Student: The target is a tetratricopeptide repeat-containing protein from Polaromonas sp. YR568.

Target sequence: MAPGDFYMLGSLQAEMKKIEPAIHSLEHEIQLSLTLSESYYLCSSAIILASLLIEAGDIPEAKKILKLVDPGEGGFIPHVGYKTKVELLARVEEKLKK

Starting minibinder: MSRQEELLRELIRRGLSLEDALLEAAERVGDDSEELEELVLAFLRLAREMRRAGRGAREAYDFRKLAHRASHRFIRVVRRARRRRR

Co-folded model of the target and the binder:
């Protein structure tokens, strides 16, 4: 297993709208990144994973994942486009209303 | 060996880089999610094999960059194939 493997699989699964598999793959990538102290895929994976969690309604976990993203960072999300941490946090607040 | 791995190896024998072989294979697979997942797994297996055969990190094959770049280009190919199916 190497960094980036689960990012690639998770990105494809999200593009194919296989949401639960995509979440599992991206969680794997993040755990691998943290275990190896590798940050190259951490932001990209966290951005996609947070977006999937927000839309699934798992707001506490989405907020936890977004803490892994540095201020001002962002990434490409399948079917959504480029989003920053700030934009995803705004979406979190949107979901928390009501 | 899987059908997708055989395809990738054939394209590489014809002179394509692993990344270009992935993109060509993706065009041929089209909008078949199971076949696309098999293609990704085959690509990753071959990438690991080539890394081991390619003399480790010194060989200018930064596999982190390869997988990241390949993912972006691959997703664009998949998206185009899905649009053509509509």
């Amino acid at each position: 297993m190497a960094p980036g493997d689960f990012y690639m699989l998770g990105s494809l699964q999200a593009e194919m709208k296989k949401i639960e598999p995509a979440i599992h793959s991206l969680e794997h990538e993040i755990q691998l990144s943290l275990t190896l102290s590798e940050s190259y895929y951490l932001c990209s994976s966290a951005i996609i994973l947070a977006s999937l969690l927000i839309e699934a309604g798992d707001i506490p976990e989405a907020k936890k994942i977004l803490k892994l993203v540095d201020p001002g960072e962002g990434g490409f999300i399948p079917h959504v486009g480029y989003k920053t941490k700030v934009e995803l946090l705004a979406r979190v607040e949107e979901k928390l209303k009501k | 060996m899987s059908r997708q791995e055989e395809l990738l190896r054939e394209l590489i024998r014809r002179g394509l880089s692993l990344e270009d072989a992935l993109l060509e294979a993706a065009e041929r697979v089209g909008d078949d999610s199971e076949e696309l997942e098999e293609l990704v797994l085959a690509f990753l297996r071959l990438a690991r094999e080539m890394r081991r055969a390619g003399r480790g990190a010194r060989e200018a094959y930064d596999f982190r960059k390869l997988a990241h770049r390949a993912s972006h280009r691959f997703i664009r190919v998949v998206r185009r194939a899905r649009r053509r199916r509509r």

Every structure and effect discussed here is a prediction, and none rests on a binding measurement.

What does the binder mutation R82->Y do in the first round?

Tutor: Predicted binding is much weaker. Binder R82, in helix 4, lies against target M16, while the tyrosine variant cannot be placed reliably on the target. A flexible arginine may fit beside that methionine more easily than a rigid ring. The starting design remains the parent sequence.

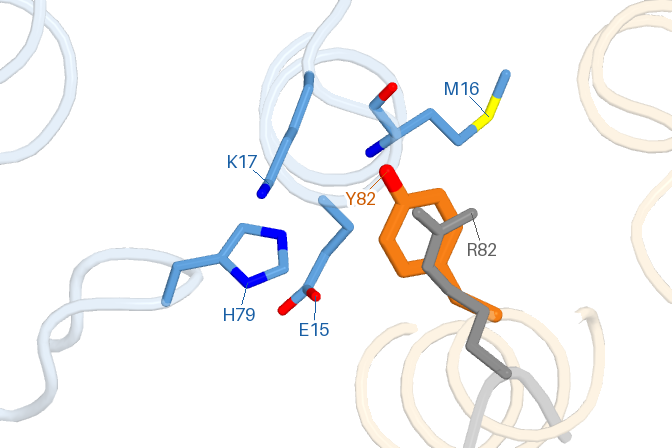
Binder R82->Y near target E15, M16, K17 and H79, with the old side chain gray, the new one orange and target residues blue. Dashes in these pictures mark polar contacts in a single prediction; the discussion ignores those that don't recur across predictions.

Student: What about R64->N + S71->T, both in helix 4?

Tutor: Predicted affinity increases, and this becomes the parent sequence. Binder N64 keeps the backbone hydrogen bond to target Y41 but gives up arginine's salt bridge with E38 and packing against Y40 and Y41. Binder S71 only grazes target Y7 and M8, whereas T71 rests against both. Threonine's extra methyl group plausibly suits that nonpolar patch, though either mutation could supply the gain.

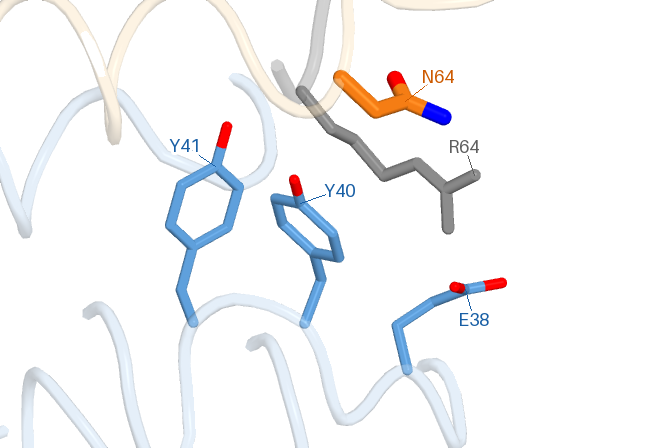
Binder R64->N beside target E38, Y40 and Y41.

Student: How does E37->D + I75->V fare?

Tutor: Computed binding goes down sharply, so neither is kept. In the parent sequence, E37 in helix 3 touches target L9 and L12, hydrogen-bonds to Q13 and forms a salt bridge with K18. Binder I75 in helix 4 meets target S11, L12 and E15. Both side chains lose a carbon, but with no dependable model of the complex, the cause stays open.

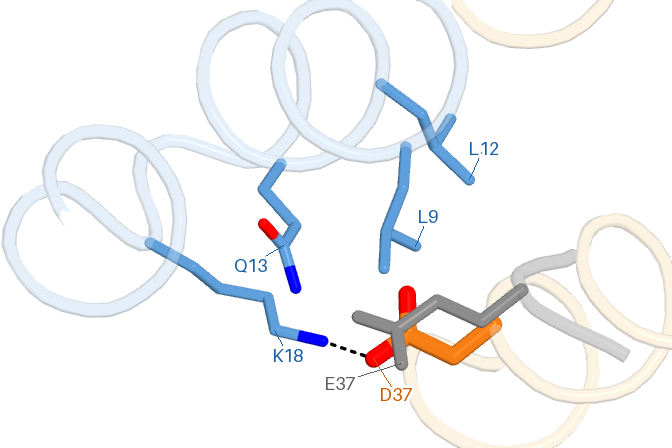
Binder E37->D among target L9, L12, Q13 and K18.

Student: And E37->Y + H68->W?

Tutor: That pair is predicted to bind far worse and is dropped. Binder H68, in helix 4, sits against target Y7, Y40 and Y41 and hydrogen-bonds to S44. Tryptophan might crowd that site, and tyrosine at binder position 37 removes the charge facing target K18. These are guesses, since the variant's placement is uncertain.

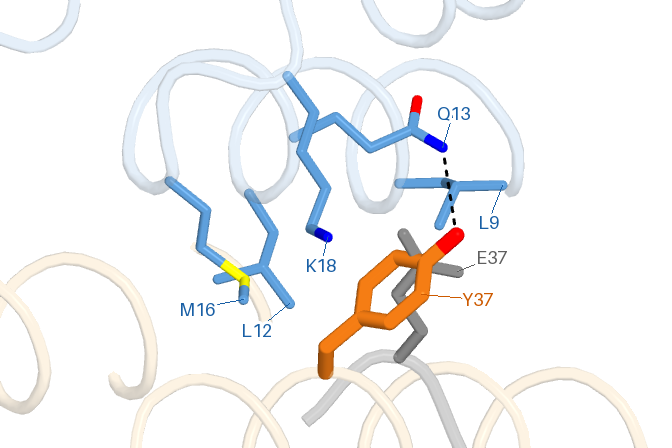
Binder E37->Y with target L9, L12, Q13, M16 and K18.

Student: What happens with E37->V + H68->F at the same positions?

Tutor: Predicted affinity is about level, and the parent sequence stays. Binder V37 contacts only target L9, while binder F68 keeps target Y7 and Y41 but loses Y40 and the S44 hydrogen bond. Nonpolar packing may make up for the missing polar links, or one mutation may offset the other.

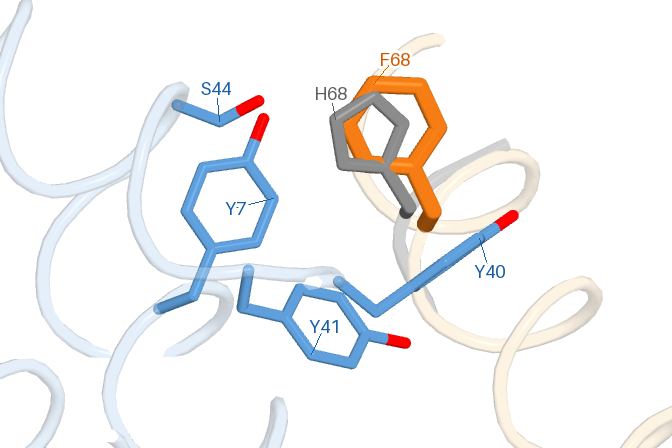
Binder H68->F beside target Y7, Y40, Y41 and S44.

Student: What comes of L44->R + N64->G?

Tutor: Predicted affinity decreases steeply, and the pair is discarded. Binder L44 in helix 3 leans on target D5 and M8, and binder N64 has its backbone hydrogen bond to target Y41. No trustworthy arrangement emerges for the variant. Arginine could suit the methionine poorly despite the nearby aspartate, and glycine tends to loosen helices.

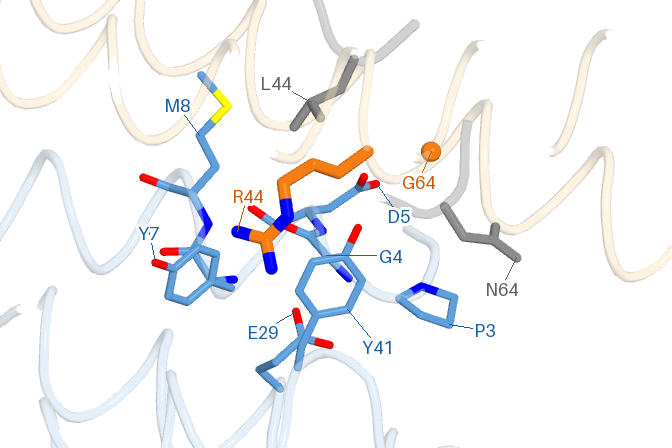
Binder L44->R + N64->G, laid onto the parent's pose, with target P3, G4, D5, Y7, M8, E29 and Y41.

Student: And F74->Y on its own?

Tutor: It is predicted to bind much worse, so F74 stays. This helix 4 phenylalanine contacts target M8 and L12. Tyrosine adds only a hydroxyl, which may be costly to bury against nonpolar side chains, although the variant's position is too uncertain to confirm that.

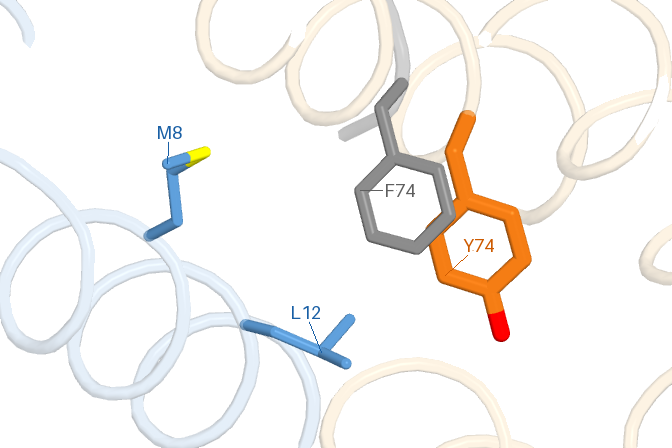
Binder F74->Y next to target M8 and L12.

Student: How about L36->I + N64->E?

Tutor: Predicted binding is far weaker, and the parent sequence stands. Binder L36, in helix 3, covers target L12 and M16. Isoleucine branches closer to the backbone and may fit differently, while glutamate at binder position 64 might be repelled by target E38. There is no reliable complex to distinguish these possibilities.

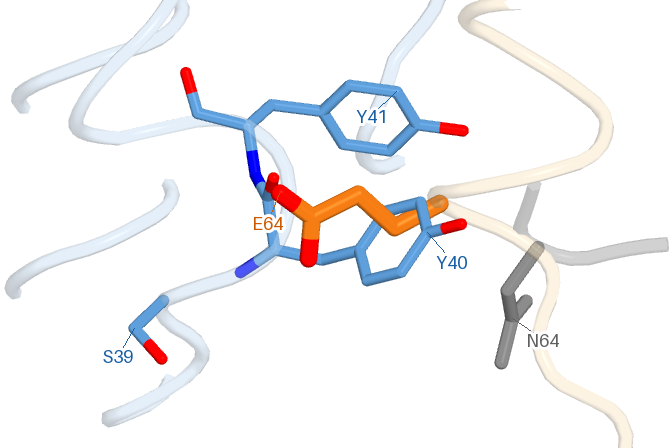
Binder N64->E, laid onto the parent's pose, near target S39, Y40 and Y41.

Student: What does A81->I do?

Tutor: Computed binding goes up, and I81 joins the parent sequence. Neither alanine nor isoleucine at this helix 4 position holds a lasting contact with the target. Elsewhere, binder E37 gains packing against target M16, but the contacts offer no direct explanation for the improvement.

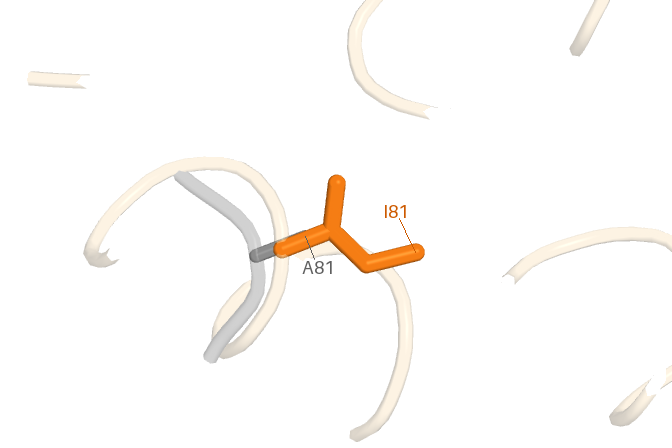
Binder A81->I, with no target residue close enough to be drawn.

Student: What is the result of A67->G + T71->L?

Tutor: A large decrease in predicted affinity, so both are left behind. In helix 4, G67 skims target M8 and Y41 just as alanine does, and binder L71 adds target S11 to Y7 and M8. However, binder L36 loses target L12, binder F74 loses target M8, and binder H72 loses its hydrogen bond to target Y7. A bulkier leucine or a more flexible helix may unsettle the wider fit.

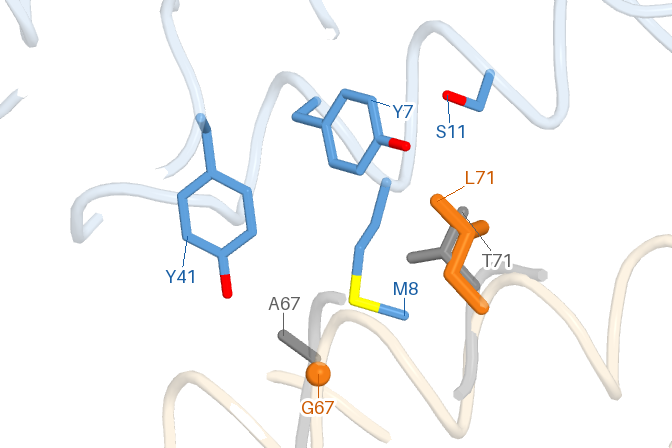
Binder A67->G + T71->L with target Y7, M8, S11 and Y41.

Student: And R79->Y, further along helix 4?

Tutor: Computed binding hardly moves, and R79 is retained. The arginine packs against target E15 and forms a salt bridge with it. Tyrosine keeps the packing and also reaches the target's H79, which perhaps compensates for the lost charge pair.

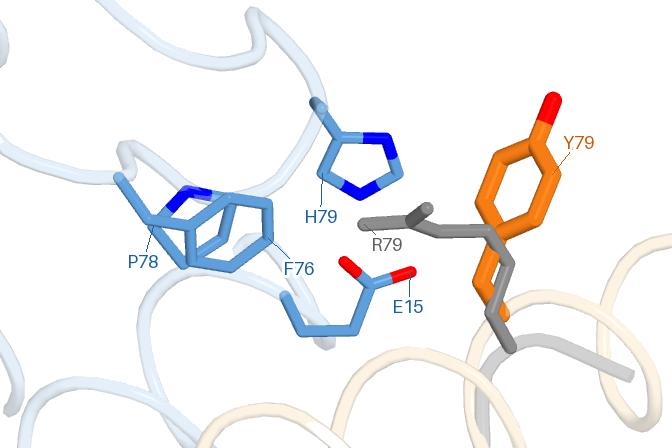
Binder R79->Y near target E15, F76, P78 and H79.

Student: How does the round with L44->Y + A67->F go?

Tutor: It is predicted to bind about as well as the parent sequence, which stays. Binder Y44 keeps target D5 but loses M8, while binder F67 settles against target G4 and Y41. Binder L22 also picks up target M8, and binder Y61 picks up target Y40. A broader footprint need not raise predicted affinity.

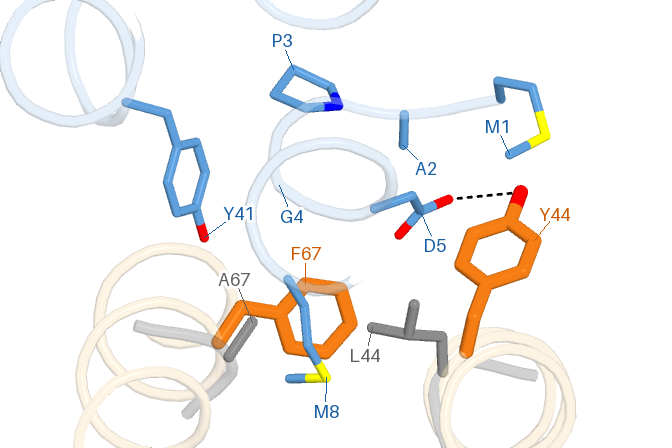
Binder L44->Y + A67->F with target residues including G4, D5, M8 and Y41.

Student: What about S33->N + R48->H, both in helix 3?

Tutor: Computed binding goes down a long way, and neither carries forward. Binder N33 touches target M16 as serine does, but H48 loses arginine's salt bridge with target D5 and finds no stable partner. Other contacts shift too: binder E34 gains a salt bridge with target K18, for example, while binder L36 loses target L12 and binder H68 loses its bond to target S44. The missing D5 pairing is a plausible cause, though it is not isolated.

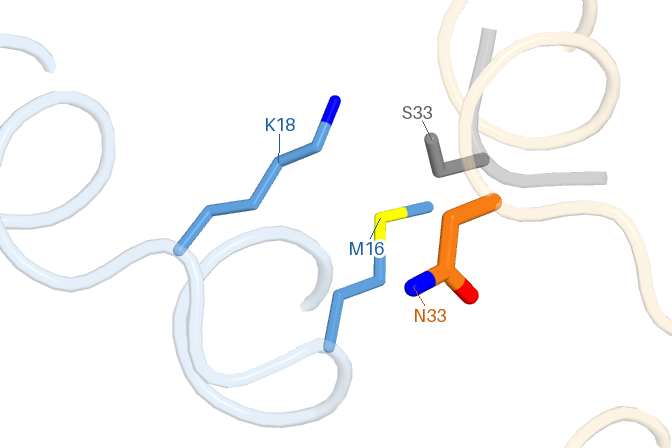
Binder S33->N beside target M16 and K18.

Student: And E37->N alone?

Tutor: Predicted binding is weaker, so E37 stays. The glutamate lies along target L9 and M16, hydrogen-bonds to Q13 and pairs with K18; asparagine merely brushes L9, L12 and Q13. Binder S33 also loses target M16, though binder H72 gains target F76. Glutamate's reach and charge seem useful, yet the level result for E37->V + H68->F suggests they are not indispensable.

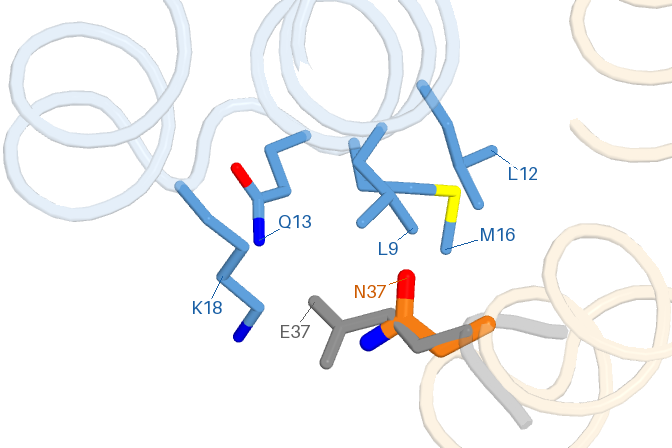
Binder E37->N among target L9, L12, Q13, M16 and K18.

Student: What happens with A67->V + I75->V?

Tutor: Predicted affinity increases greatly, making this the new parent sequence. Binder V67 nestles against target G4 and Y41, where alanine only skims M8 and Y41. Binder V75 keeps target S11 and E15, gives up L12 and gains F76 and P78. Compact nonpolar side chains may seat helix 4 more snugly, but neither can take sole credit. I75->V also appears in the much poorer pair with E37->D, so a losing pair does not condemn both members.

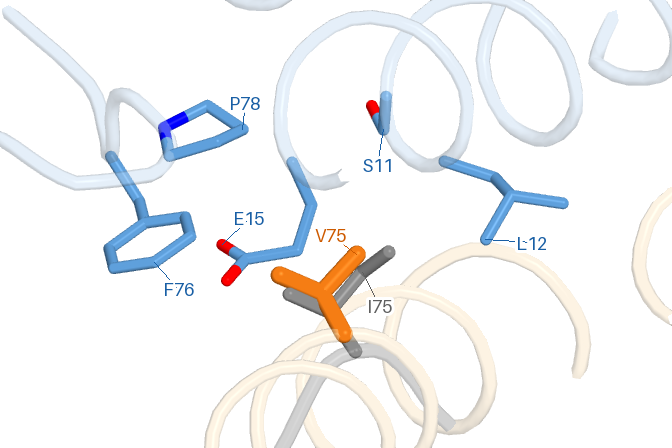
Binder I75->V with target S11, L12, E15, F76 and P78.

Student: How does F74->V compare?

Tutor: Predicted binding is essentially unchanged, and the parent sequence keeps F74. The ring now rests on target L12, whereas valine makes only glancing contact with M8. Binder V40 gains target L12 as binder L36 loses it, and binder V75 loses target P78. The ring appears dispensable here, consistent with the hydroxyl being the trouble in F74->Y.

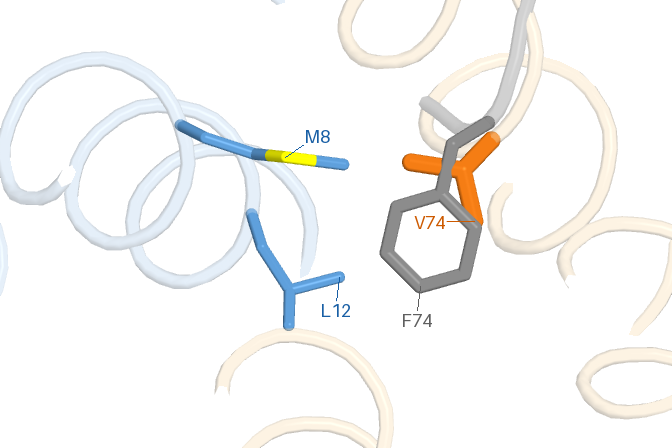
Binder F74->V next to target M8 and L12.

Student: Which design comes out best overall?

Tutor: The one carrying R64->N + A67->V + S71->T + I75->V + A81->I. It is predicted to bind far better than the start, and its interface is modelled with confidence.

Final sequence: MSRQEELLRELIRRGLSLEDALLEAAERVGDDSEELEELVLAFLRLAREMRRAGRGAREAYDFNKLVHRATHRFVRVVRRIRRRRR

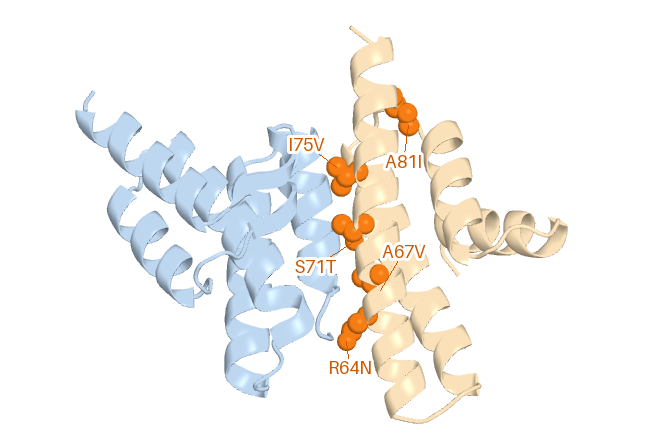
The whole final complex, with the target pale blue, the binder pale orange and side chains that differ from the start as orange spheres.

Student: So what does this target want from a binder?

Tutor: The predictions favor two helices covering target M8, L12 and M16 with nonpolar side chains, here binder L36, V40, F43, L44, F74 and V78. Along helix 4 they favor compact, branched residues: V67 against target G4 and Y41, T71 against target Y7 and M8, and V75 against target S11, E15, F76 and P78, though each arrives as part of a pair. Binder N64, H68 and H72 bring packing and hydrogen bonds around the target's tyrosines, and I81 helps without a steady contact.

Around that core, the favored design pairs binder E37 with target K18, binder R48 with target D5 and binder R79 with target E15, although tyrosine does about as well at binder position 79.

The predictions argue against tyrosine at binder positions 74 and 82 and asparagine at 37. On the less certain evidence of paired mutations, they also discourage glycine in helix 4, leucine at 71, tryptophan at 68, new charges at 44 or 64, and giving up the salt bridge at 48.